Scientist: Which surface of this Pseudomonadota toxin does our antibody Fv cover?

Colleague: A patch spanning helices, strands and loops, with aromatic side chains beside polar and charged ones. All structures and outcomes here, whether gains, losses or ties, are computed rather than measured.

Scientist: The target sequence is: MTAIELTKEAERDLIDIFLFGVEHFGVAQAERYSAALMAKIESAAANPSFGADYEFVRSGLRRYEATSHAIYYRPTEEGILVLRILHGRMDPACHLI

The starting Fv, numbered sequentially along each chain, is: VH: EVQLVESGGGLVQPKGSLKLSCATSGFTFSSYDMHWVRQAPGKDLEWVARILTKSNGYATYYAASVKDRITISRDDSQSMLYLEMNSLRSEDTAMYYCVRGELQFPLNGLEFWGQGTTLTVSS VL: EIQMTQTTSSLSASLGDRVTISCRASQDISGFLNWYQQQPDGAVKLLIYYASNLQSGVPSRFSGSGSGTDYSLTITNLEQEDIATYFCQQTSDERYTFGGGTKLEIK

This is the structural model for those sequences.
């Protein structure tokens, strides 16, 4: 019932994270990590208020931590729009359009 | 070399207050999430609190056992981490460690620990 | 808050043995689990991150495994310096909860 939409940038982020994971810790662990990220995205879609308020970066922005990465999204009427999935040390202001 | 030096521990009475400090050097302090971890004598490690960087709004997170009684804070210009503790209880008696958060995908963990400072809550 | 359980609080073994230490999470943590070694003097060392990755400088006789809620640390060819307390820790959410620890002793 909840809608999950990803920007092209967020889709690319997922691909890049997976490819890095394959290179550095193998396919099996990279697949598990990708599944864990998707589970966090699904959780945010079901409960859009769970993410921390990141209004100081952009109006309506929320951040949901997924261990080494953070999911940046905006609530929508039906679910969420995932804008980016960035490494936790990256500055979101520098990487959001 | 990475250095984390805690101070400010001591003997306090129940319901009292104390502020712990951690002086850091040997790394760019402002680039790292920071943690406090404690260990009561003869007991398990307990994660206490975490503070994120400025780019992440200095967001803070606390263990349920200490929520509403403690405040983690940082001063990036002085490379200092703090833990302010109020309404102290006997179960807060512990060694308190300042810990640098390591975040380098797929690593998310606690590798660099200070030597700790001891807080004792007496009757 | 996610609870981490190490059912075995202490464990005795002989030098050269293979030992396995277990850790269980109260909910699925998707492999976001670390293992730490605490020496008798109190010094803490990260051994394993993301369930099965060895930290730099950790001997290959240490290994981690598991998924979902059930995880384990295995030590082969047990050596004297392995006398320590071993803690698991979840990093699945913002609260980095530790297990209760398993003290390893040499017979």
């Amino acid at each position: 019932m909840t809608a999950i939409e990803l920007t092209k940038e967020a889709e690319r982020d997922l691909i890049d994270i997976f490819l890095f994971g394959v290179e550095h810790f193998g396919v099996a662990q990279a697949e598990r990590y990708s599944a864990a990220l998707m589970a966090k995205i699904e959780s945010a879609a079901a409960n859009p208020s769970f993410g921390a308020d990141y209004e100081f970066v952009r109006s309506g922005l929320r951040r949901y931590e997924a261990t080494s990465h953070a999911i940046y999204y905006r609530p929508t009427e039906e679910g969420i729009l995932v804008l980016r999935i960035l490494h936790g040390r990256m500055d979101p202001a520098c990487h959001l359009i | 070399e990475v250095q984390l030096v805690e101070s400010g521990g001591g003997l306090v009475q129940p319901k009292g207050s104390l502020k712990l400090s951690c002086a850091t050097s040997g790394f760019t302090f402002s680039s790292y999430d920071m943690h406090w971890v404690r260990q009561a004598p003869g007991k398990d490690l307990e994660w206490v609190a975490r503070i994120l960087t400025k780019s992440n709004g200095y967001a803070t997170y606390y263990a349920a056992s200490v929520k509403d009684r403690i405040t983690i804070s940082r001063d990036d210009s002085q490379s200092m981490l703090y833990l302010e503790m109020n309404s102290l209880r006997s179960e807060d008696t512990a060694m308190y460690y300042c810990v640098r958060g390591e975040l380098q995908f797929p690593l998310n963990g606690l590798e660099f620990w200070g030597q700790g400072t001891t807080l004792t809550v007496s009757s | 808050e996610i609870q981490m359980t190490q059912t075995t609080s202490s464990l005795s073994a002989s030098l050269g043995d293979r030992v396995t230490i277990s850790c269980r999470a109260s909910q699925d943590i998707s492999g976001f689990l670390n293992w730490y070694q605490q020496q008798p003097d109190g010094a803490v060392k990260l051994l394993i991150y993301y369930a099965s990755n060895l930290q730099s400088g950790v001997p290959s006789r240490f290994s981690g495994s598991g998924s979902g809620t059930d995880y384990s640390l295995t030590i082969t060819n047990l050596e004297q310096e392995d006398i320590a307390t071993y803690f698991c820790q979840q990093t699945s959410d913002e609260r980095y909860t530790f297990g209760g620890g398993t003290k390893l002793e040499i017979k």

How would you characterise heavy-chain N56D?

Colleague: Predicted binding is severely impaired. In CDR-H2, Asn56 rests against the target's Tyr54 and hydrogen-bonds to Tyr54, Arg63 and the Gly88 backbone. The mutant has no reliable docked structure. Aspartate keeps the shape, but the added charge or the loss of the amide's hydrogen-bond donor may be the problem.

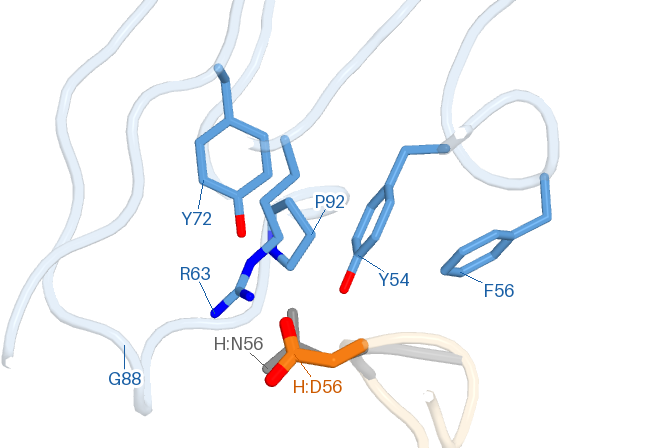
Heavy-chain N56D overlaid on the earlier pose near target Tyr54, Arg63 and Gly88, with the old side chain gray, the new one orange and target residues blue. Each close-up shows one of several predicted models, with close polar atoms joined by dashes; the text goes by what most predictions agree on, which may be fewer bonds.

Scientist: Briefly, what is the expected effect of light-chain F32R?

Colleague: It is expected to diminish binding sharply. Phe32, in CDR-L1, lies against the target's Tyr33, Ala36 and Thr67. With arginine the model finds no convincing pose, plausibly because a flexible, charged chain replaces a flat ring on a largely nonpolar patch.

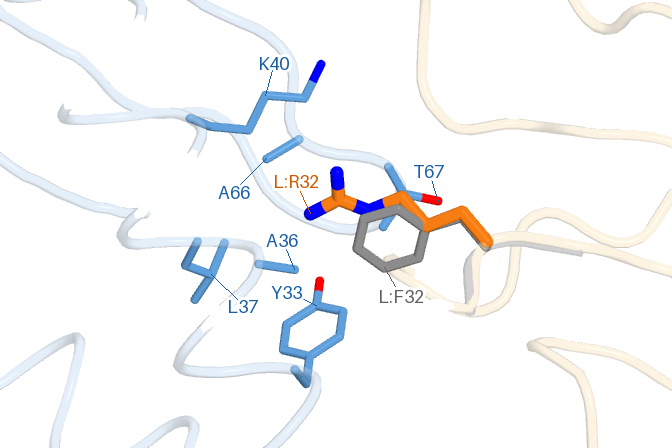
Light-chain F32R overlaid on the earlier pose near target Tyr33, Ala36 and Thr67.

Scientist: Does light-chain S92N hurt binding?

Colleague: No, predicted binding is essentially unchanged, so we keep serine. This CDR-L3 position hydrogen-bonds to the target's Lys40 through its backbone, which either residue can do. Elsewhere, CDR-H3 gains hydrogen bonds while heavy-chain Asn56 loses some.

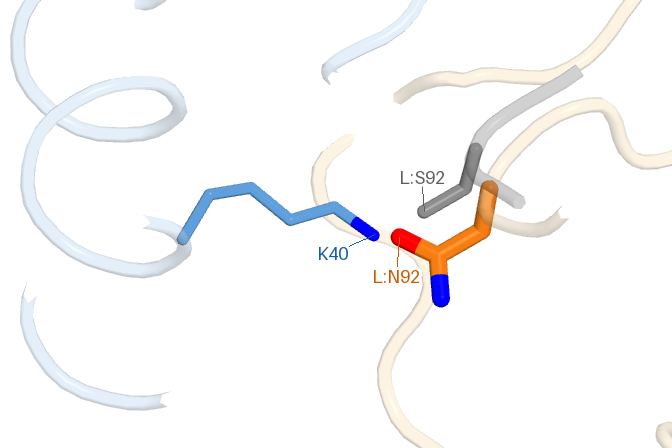
Light-chain S92N beside target Lys40.

Scientist: Does heavy-chain S31E cost us anything?

Colleague: No, predicted binding holds, but without a gain it isn't kept. Ser31, in CDR-H1, only grazes the target's Arg89, whereas glutamate forms a salt bridge with it. Perhaps the pairing merely repays the cost of drawing both charges away from water.

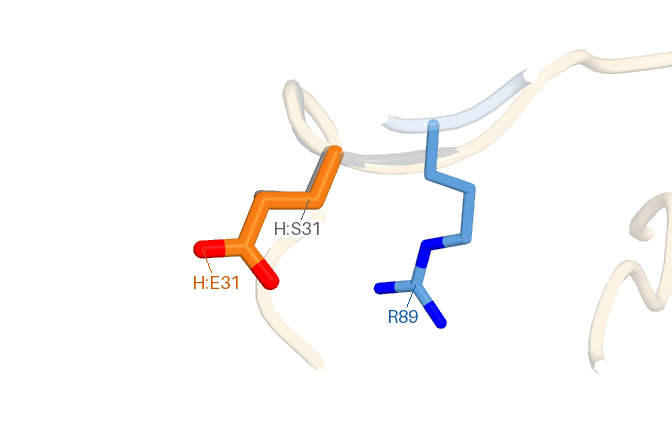
Heavy-chain S31E beside target Arg89.

Scientist: How would you characterise heavy-chain N56S?

Colleague: Predicted binding is greatly impaired, with no trustworthy pose. Serine is probably too short to reproduce asparagine's contacts around the target's Tyr54 and Arg63. Since it is neutral, charge alone cannot explain both results here: the site seems to need the amide's reach and bonding pattern.

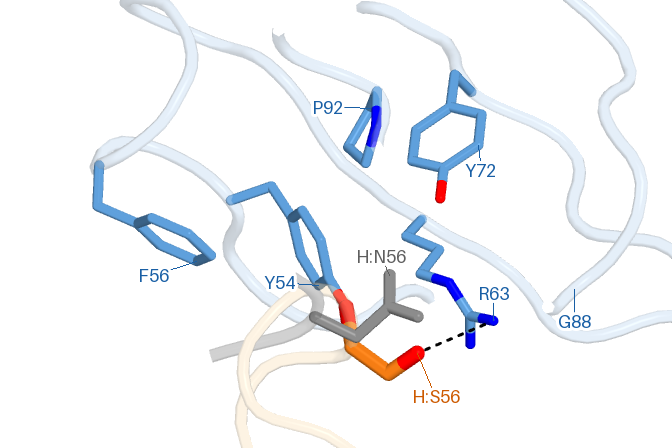
Heavy-chain N56S near target Tyr54, Arg63 and Gly88.

Scientist: What should we expect from heavy-chain L103F + light-chain S30A?

Colleague: Weaker predicted binding. Leu103, in CDR-H3, sits against the target's Ser68, His87, Gly88 and Arg89. Phenylalanine gives up His87, reaches Thr67 and adds a backbone hydrogen bond to Arg89. In CDR-L1, alanine loosens the contact Ser30 makes with the target's Ala36. Either change could be responsible, and neither is kept.

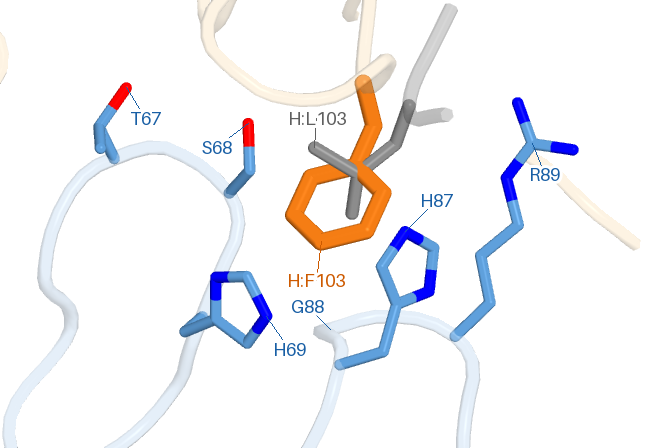
Heavy-chain L103F among target Thr67, Ser68, His87, Gly88 and Arg89.

Scientist: Does heavy-chain P106R hurt?

Colleague: Yes, it is predicted to hurt badly. Pro106 leans on the target's Phe25, and the mutant cannot be placed with confidence. Arginine removes that compact nonpolar contact and may also free a CDR-H3 backbone that proline holds in shape.

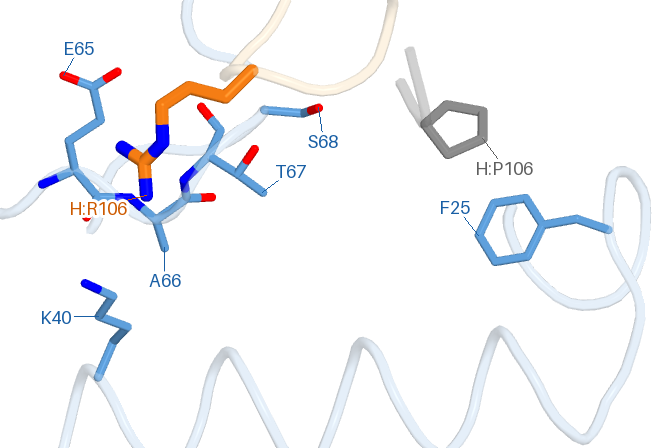
Heavy-chain P106R overlaid on the earlier pose near target Phe25, Thr67 and Ser68.

Scientist: Is there a cost to heavy-chain R50N + light-chain F32L?

Colleague: Yes, a large predicted loss, with no dependable pose. Asparagine cannot form the salt bridge that Arg50, in CDR-H2, makes with the target's Glu65. Leucine stays hydrophobic but lacks the flat face Phe32 offers the target's Tyr33. We cannot divide the blame between them.

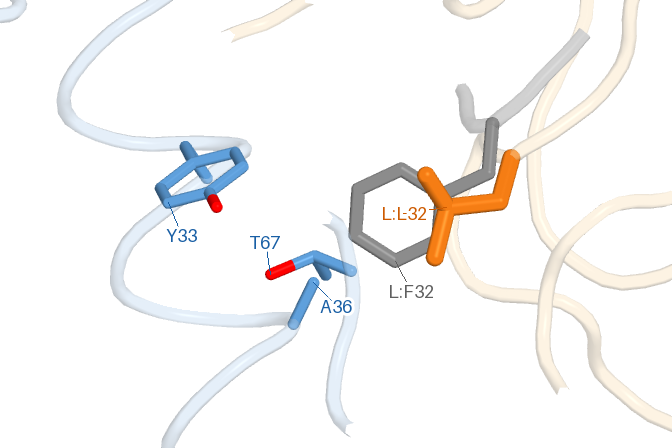
Light-chain F32L near target Tyr33, Ala36 and Thr67.

Scientist: How would you characterise heavy-chain F105L + light-chain S52A?

Colleague: Predicted binding is severely impaired, and the docking is uncertain. Phe105, in CDR-H3, nestles among the target's Ile17, Phe20, Gly21, Phe25, Tyr33, Ser68 and His69, a pocket leucine may underfill. In CDR-L2, alanine lacks the hydroxyl that Ser52 can offer for its hydrogen bond to the target's Gln29. I suspect the pocket, but this mutant doesn't isolate it.

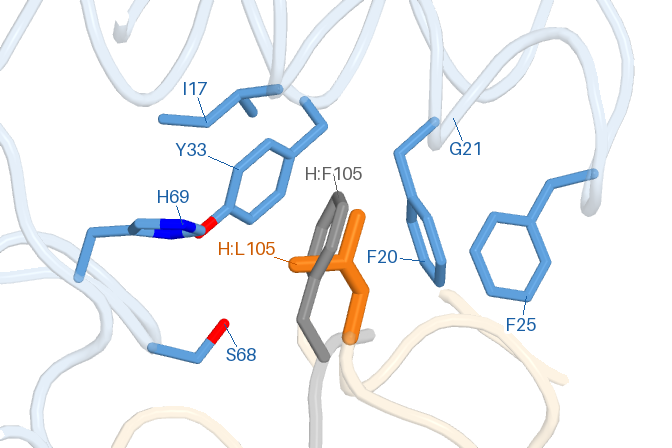
Heavy-chain F105L among target Ile17, Phe20, Phe25, Tyr33 and His69.

Scientist: In short, what is expected of heavy-chain L103D?

Colleague: It is expected to diminish binding greatly, and no credible pose emerges. Although the target's Arg89 is nearby, leucine's role is to pack against it and its neighbours. A short, charged side chain probably fills that space poorly and is costly to bury.

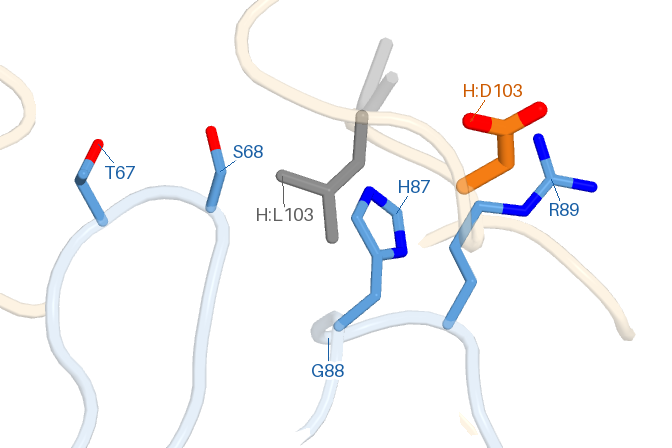
Heavy-chain L103D overlaid on the earlier pose near target Ser68, His87, Gly88 and Arg89.

Scientist: Does heavy-chain L103I hurt?

Colleague: No, it is predicted to help, and this becomes the best design so far. Isoleucine keeps the contacts with the target's Ser68, His87 and Arg89 but drops Gly88. Heavy-chain Pro106 and Leu107 gain backbone hydrogen bonds to the target's Ser68, and Asn108 gains one to the Thr67 backbone, while Asn56 loses its bonds to Arg63 and Gly88. Branching nearer the backbone may settle the loop, though similar bond shifts also appear in the neutral mutants.

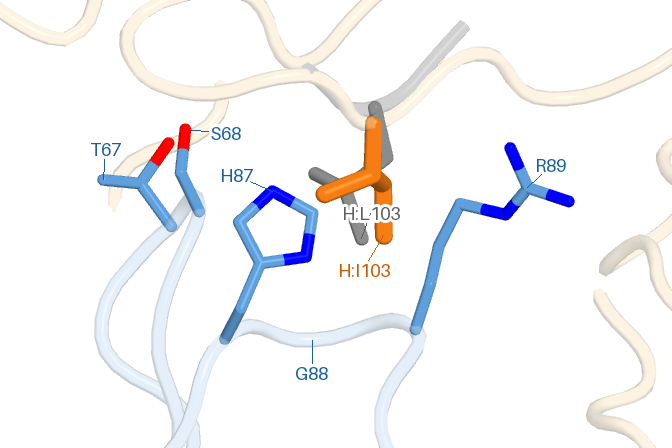
Heavy-chain L103I among target Thr67, Ser68, His87, Gly88 and Arg89.

Scientist: On top of that, does heavy-chain S55A + light-chain E94I cost anything?

Colleague: No, it gains predicted binding, and both changes join the best design so far. In CDR-H2, alanine touches the target's Asp91 just as serine does. In CDR-L3, Glu94 only brushes the target's Glu65, whereas isoleucine settles against it. Removing a negative charge beside another could outweigh the few heavy-chain contacts lost elsewhere, but neither change can be credited alone.

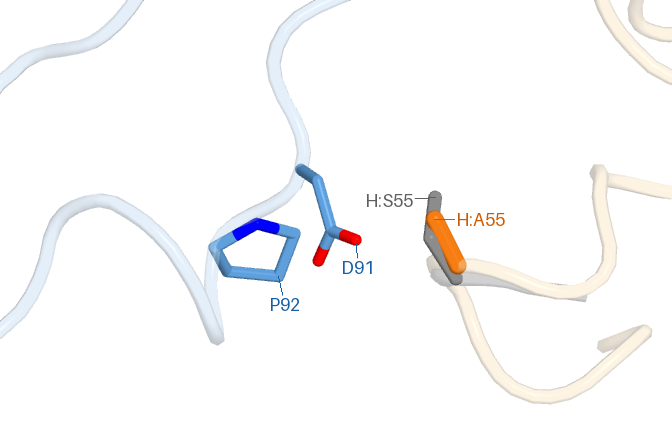
Heavy-chain S55A beside target Asp91 and Pro92.

Scientist: From that design, how would you characterise heavy-chain F105V?

Colleague: Predicted binding is greatly impaired, with no reliable pose, so phenylalanine stays. Valine is hydrophobic but probably cannot span the pocket lined by the target's Phe20, Phe25 and Tyr33. Here the change stands alone, which strengthens the case for a large ring.

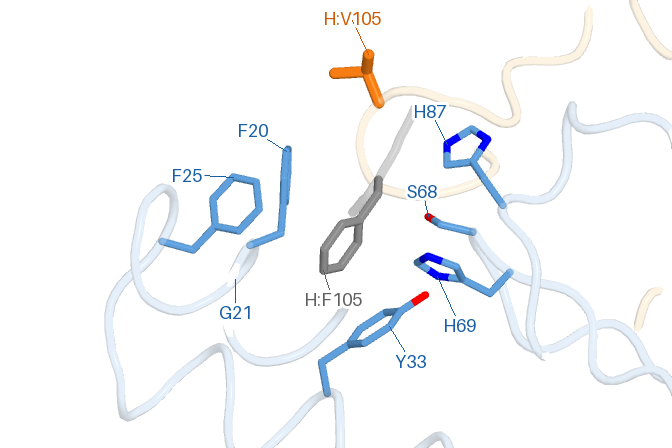
Heavy-chain F105V overlaid on the earlier pose near target Phe20, Phe25, Tyr33 and His69.

Scientist: What is the expected effect of heavy-chain Q104N?

Colleague: It is expected to diminish binding sharply, leaving no convincing pose, so we keep glutamine. Gln104 makes only glancing contact with the target's Ser68 and His87, so the contacts don't explain this. Shortening it might disturb the shape of CDR-H3.

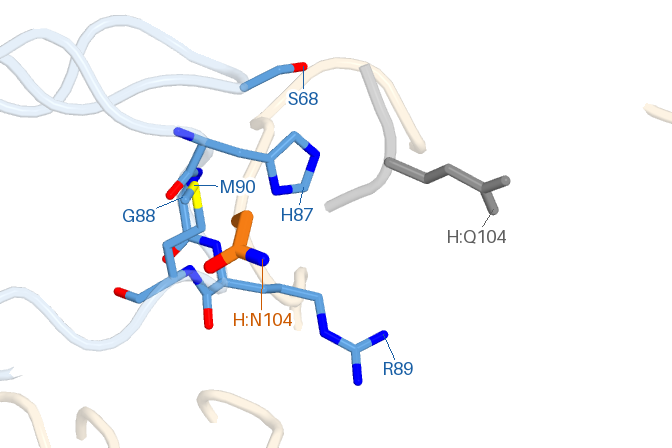
Heavy-chain Q104N overlaid on the earlier pose near target Ser68 and His87.

Scientist: Does heavy-chain L107W hurt?

Colleague: No, it is predicted to help, and it is kept. Both residues hydrogen-bond to the target's Ser68 through their backbone, so the benefit may be indirect, with the larger ring repositioning CDR-H3. Heavy-chain Ile103 regains the target's His87 and Gly88, and Pro106 reaches Tyr33. In exchange, heavy-chain Phe105 loses its Ser68 contact and backbone bond to His87, and Pro106 loses its bond to Ser68.

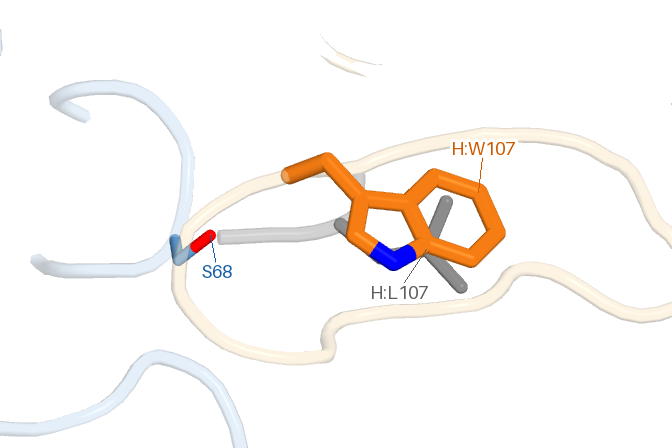
Heavy-chain L107W beside target Ser68.

Scientist: Which design is best overall?

Colleague: The one carrying heavy-chain S55A + L103I + L107W and light-chain E94I. It has a confidently modelled interface and is predicted to bind far better than the starting Fv.

Its sequence is: VH: EVQLVESGGGLVQPKGSLKLSCATSGFTFSSYDMHWVRQAPGKDLEWVARILTKANGYATYYAASVKDRITISRDDSQSMLYLEMNSLRSEDTAMYYCVRGEIQFPWNGLEFWGQGTTLTVSS VL: EIQMTQTTSSLSASLGDRVTISCRASQDISGFLNWYQQQPDGAVKLLIYYASNLQSGVPSRFSGSGSGTDYSLTITNLEQEDIATYFCQQTSDIRYTFGGGTKLEIK

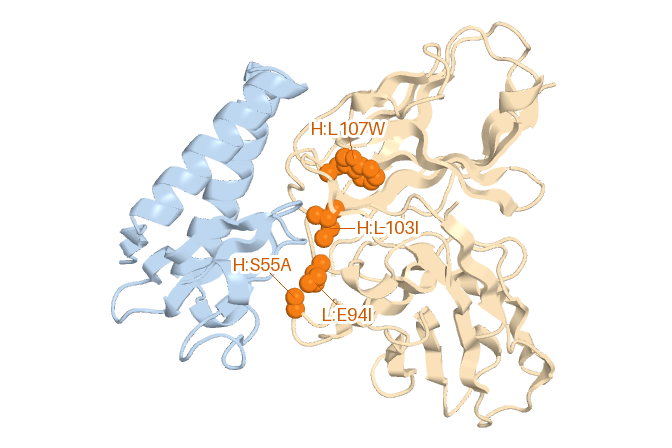
The final complex, with the target pale blue, the binder pale orange and side chains that differ from the start as orange spheres.

Scientist: So what does this target want from a binder?

Colleague: The predictions favor a closely fitted CDR-H3. That means heavy-chain Phe105 in the aromatic pocket, Pro106 against the target's Phe25, and a branched hydrophobe, preferably isoleucine, at 103. They also favor glutamine at 104 and tryptophan at 107, perhaps for loop shape.

Around that core, they favor heavy-chain Asn56's amide by the target's Tyr54 and light-chain Phe32's ring by its Tyr33. Near the target's Glu65, they lean toward positive heavy-chain Arg50 and nonpolar light-chain Ile94, though both positions change only within paired mutants.

Avoid shrinking heavy-chain Asn56, Gln104 or Phe105, or putting charge where a ring or hydrophobe packs. An extra salt bridge to the target's Arg89 brings no predicted gain.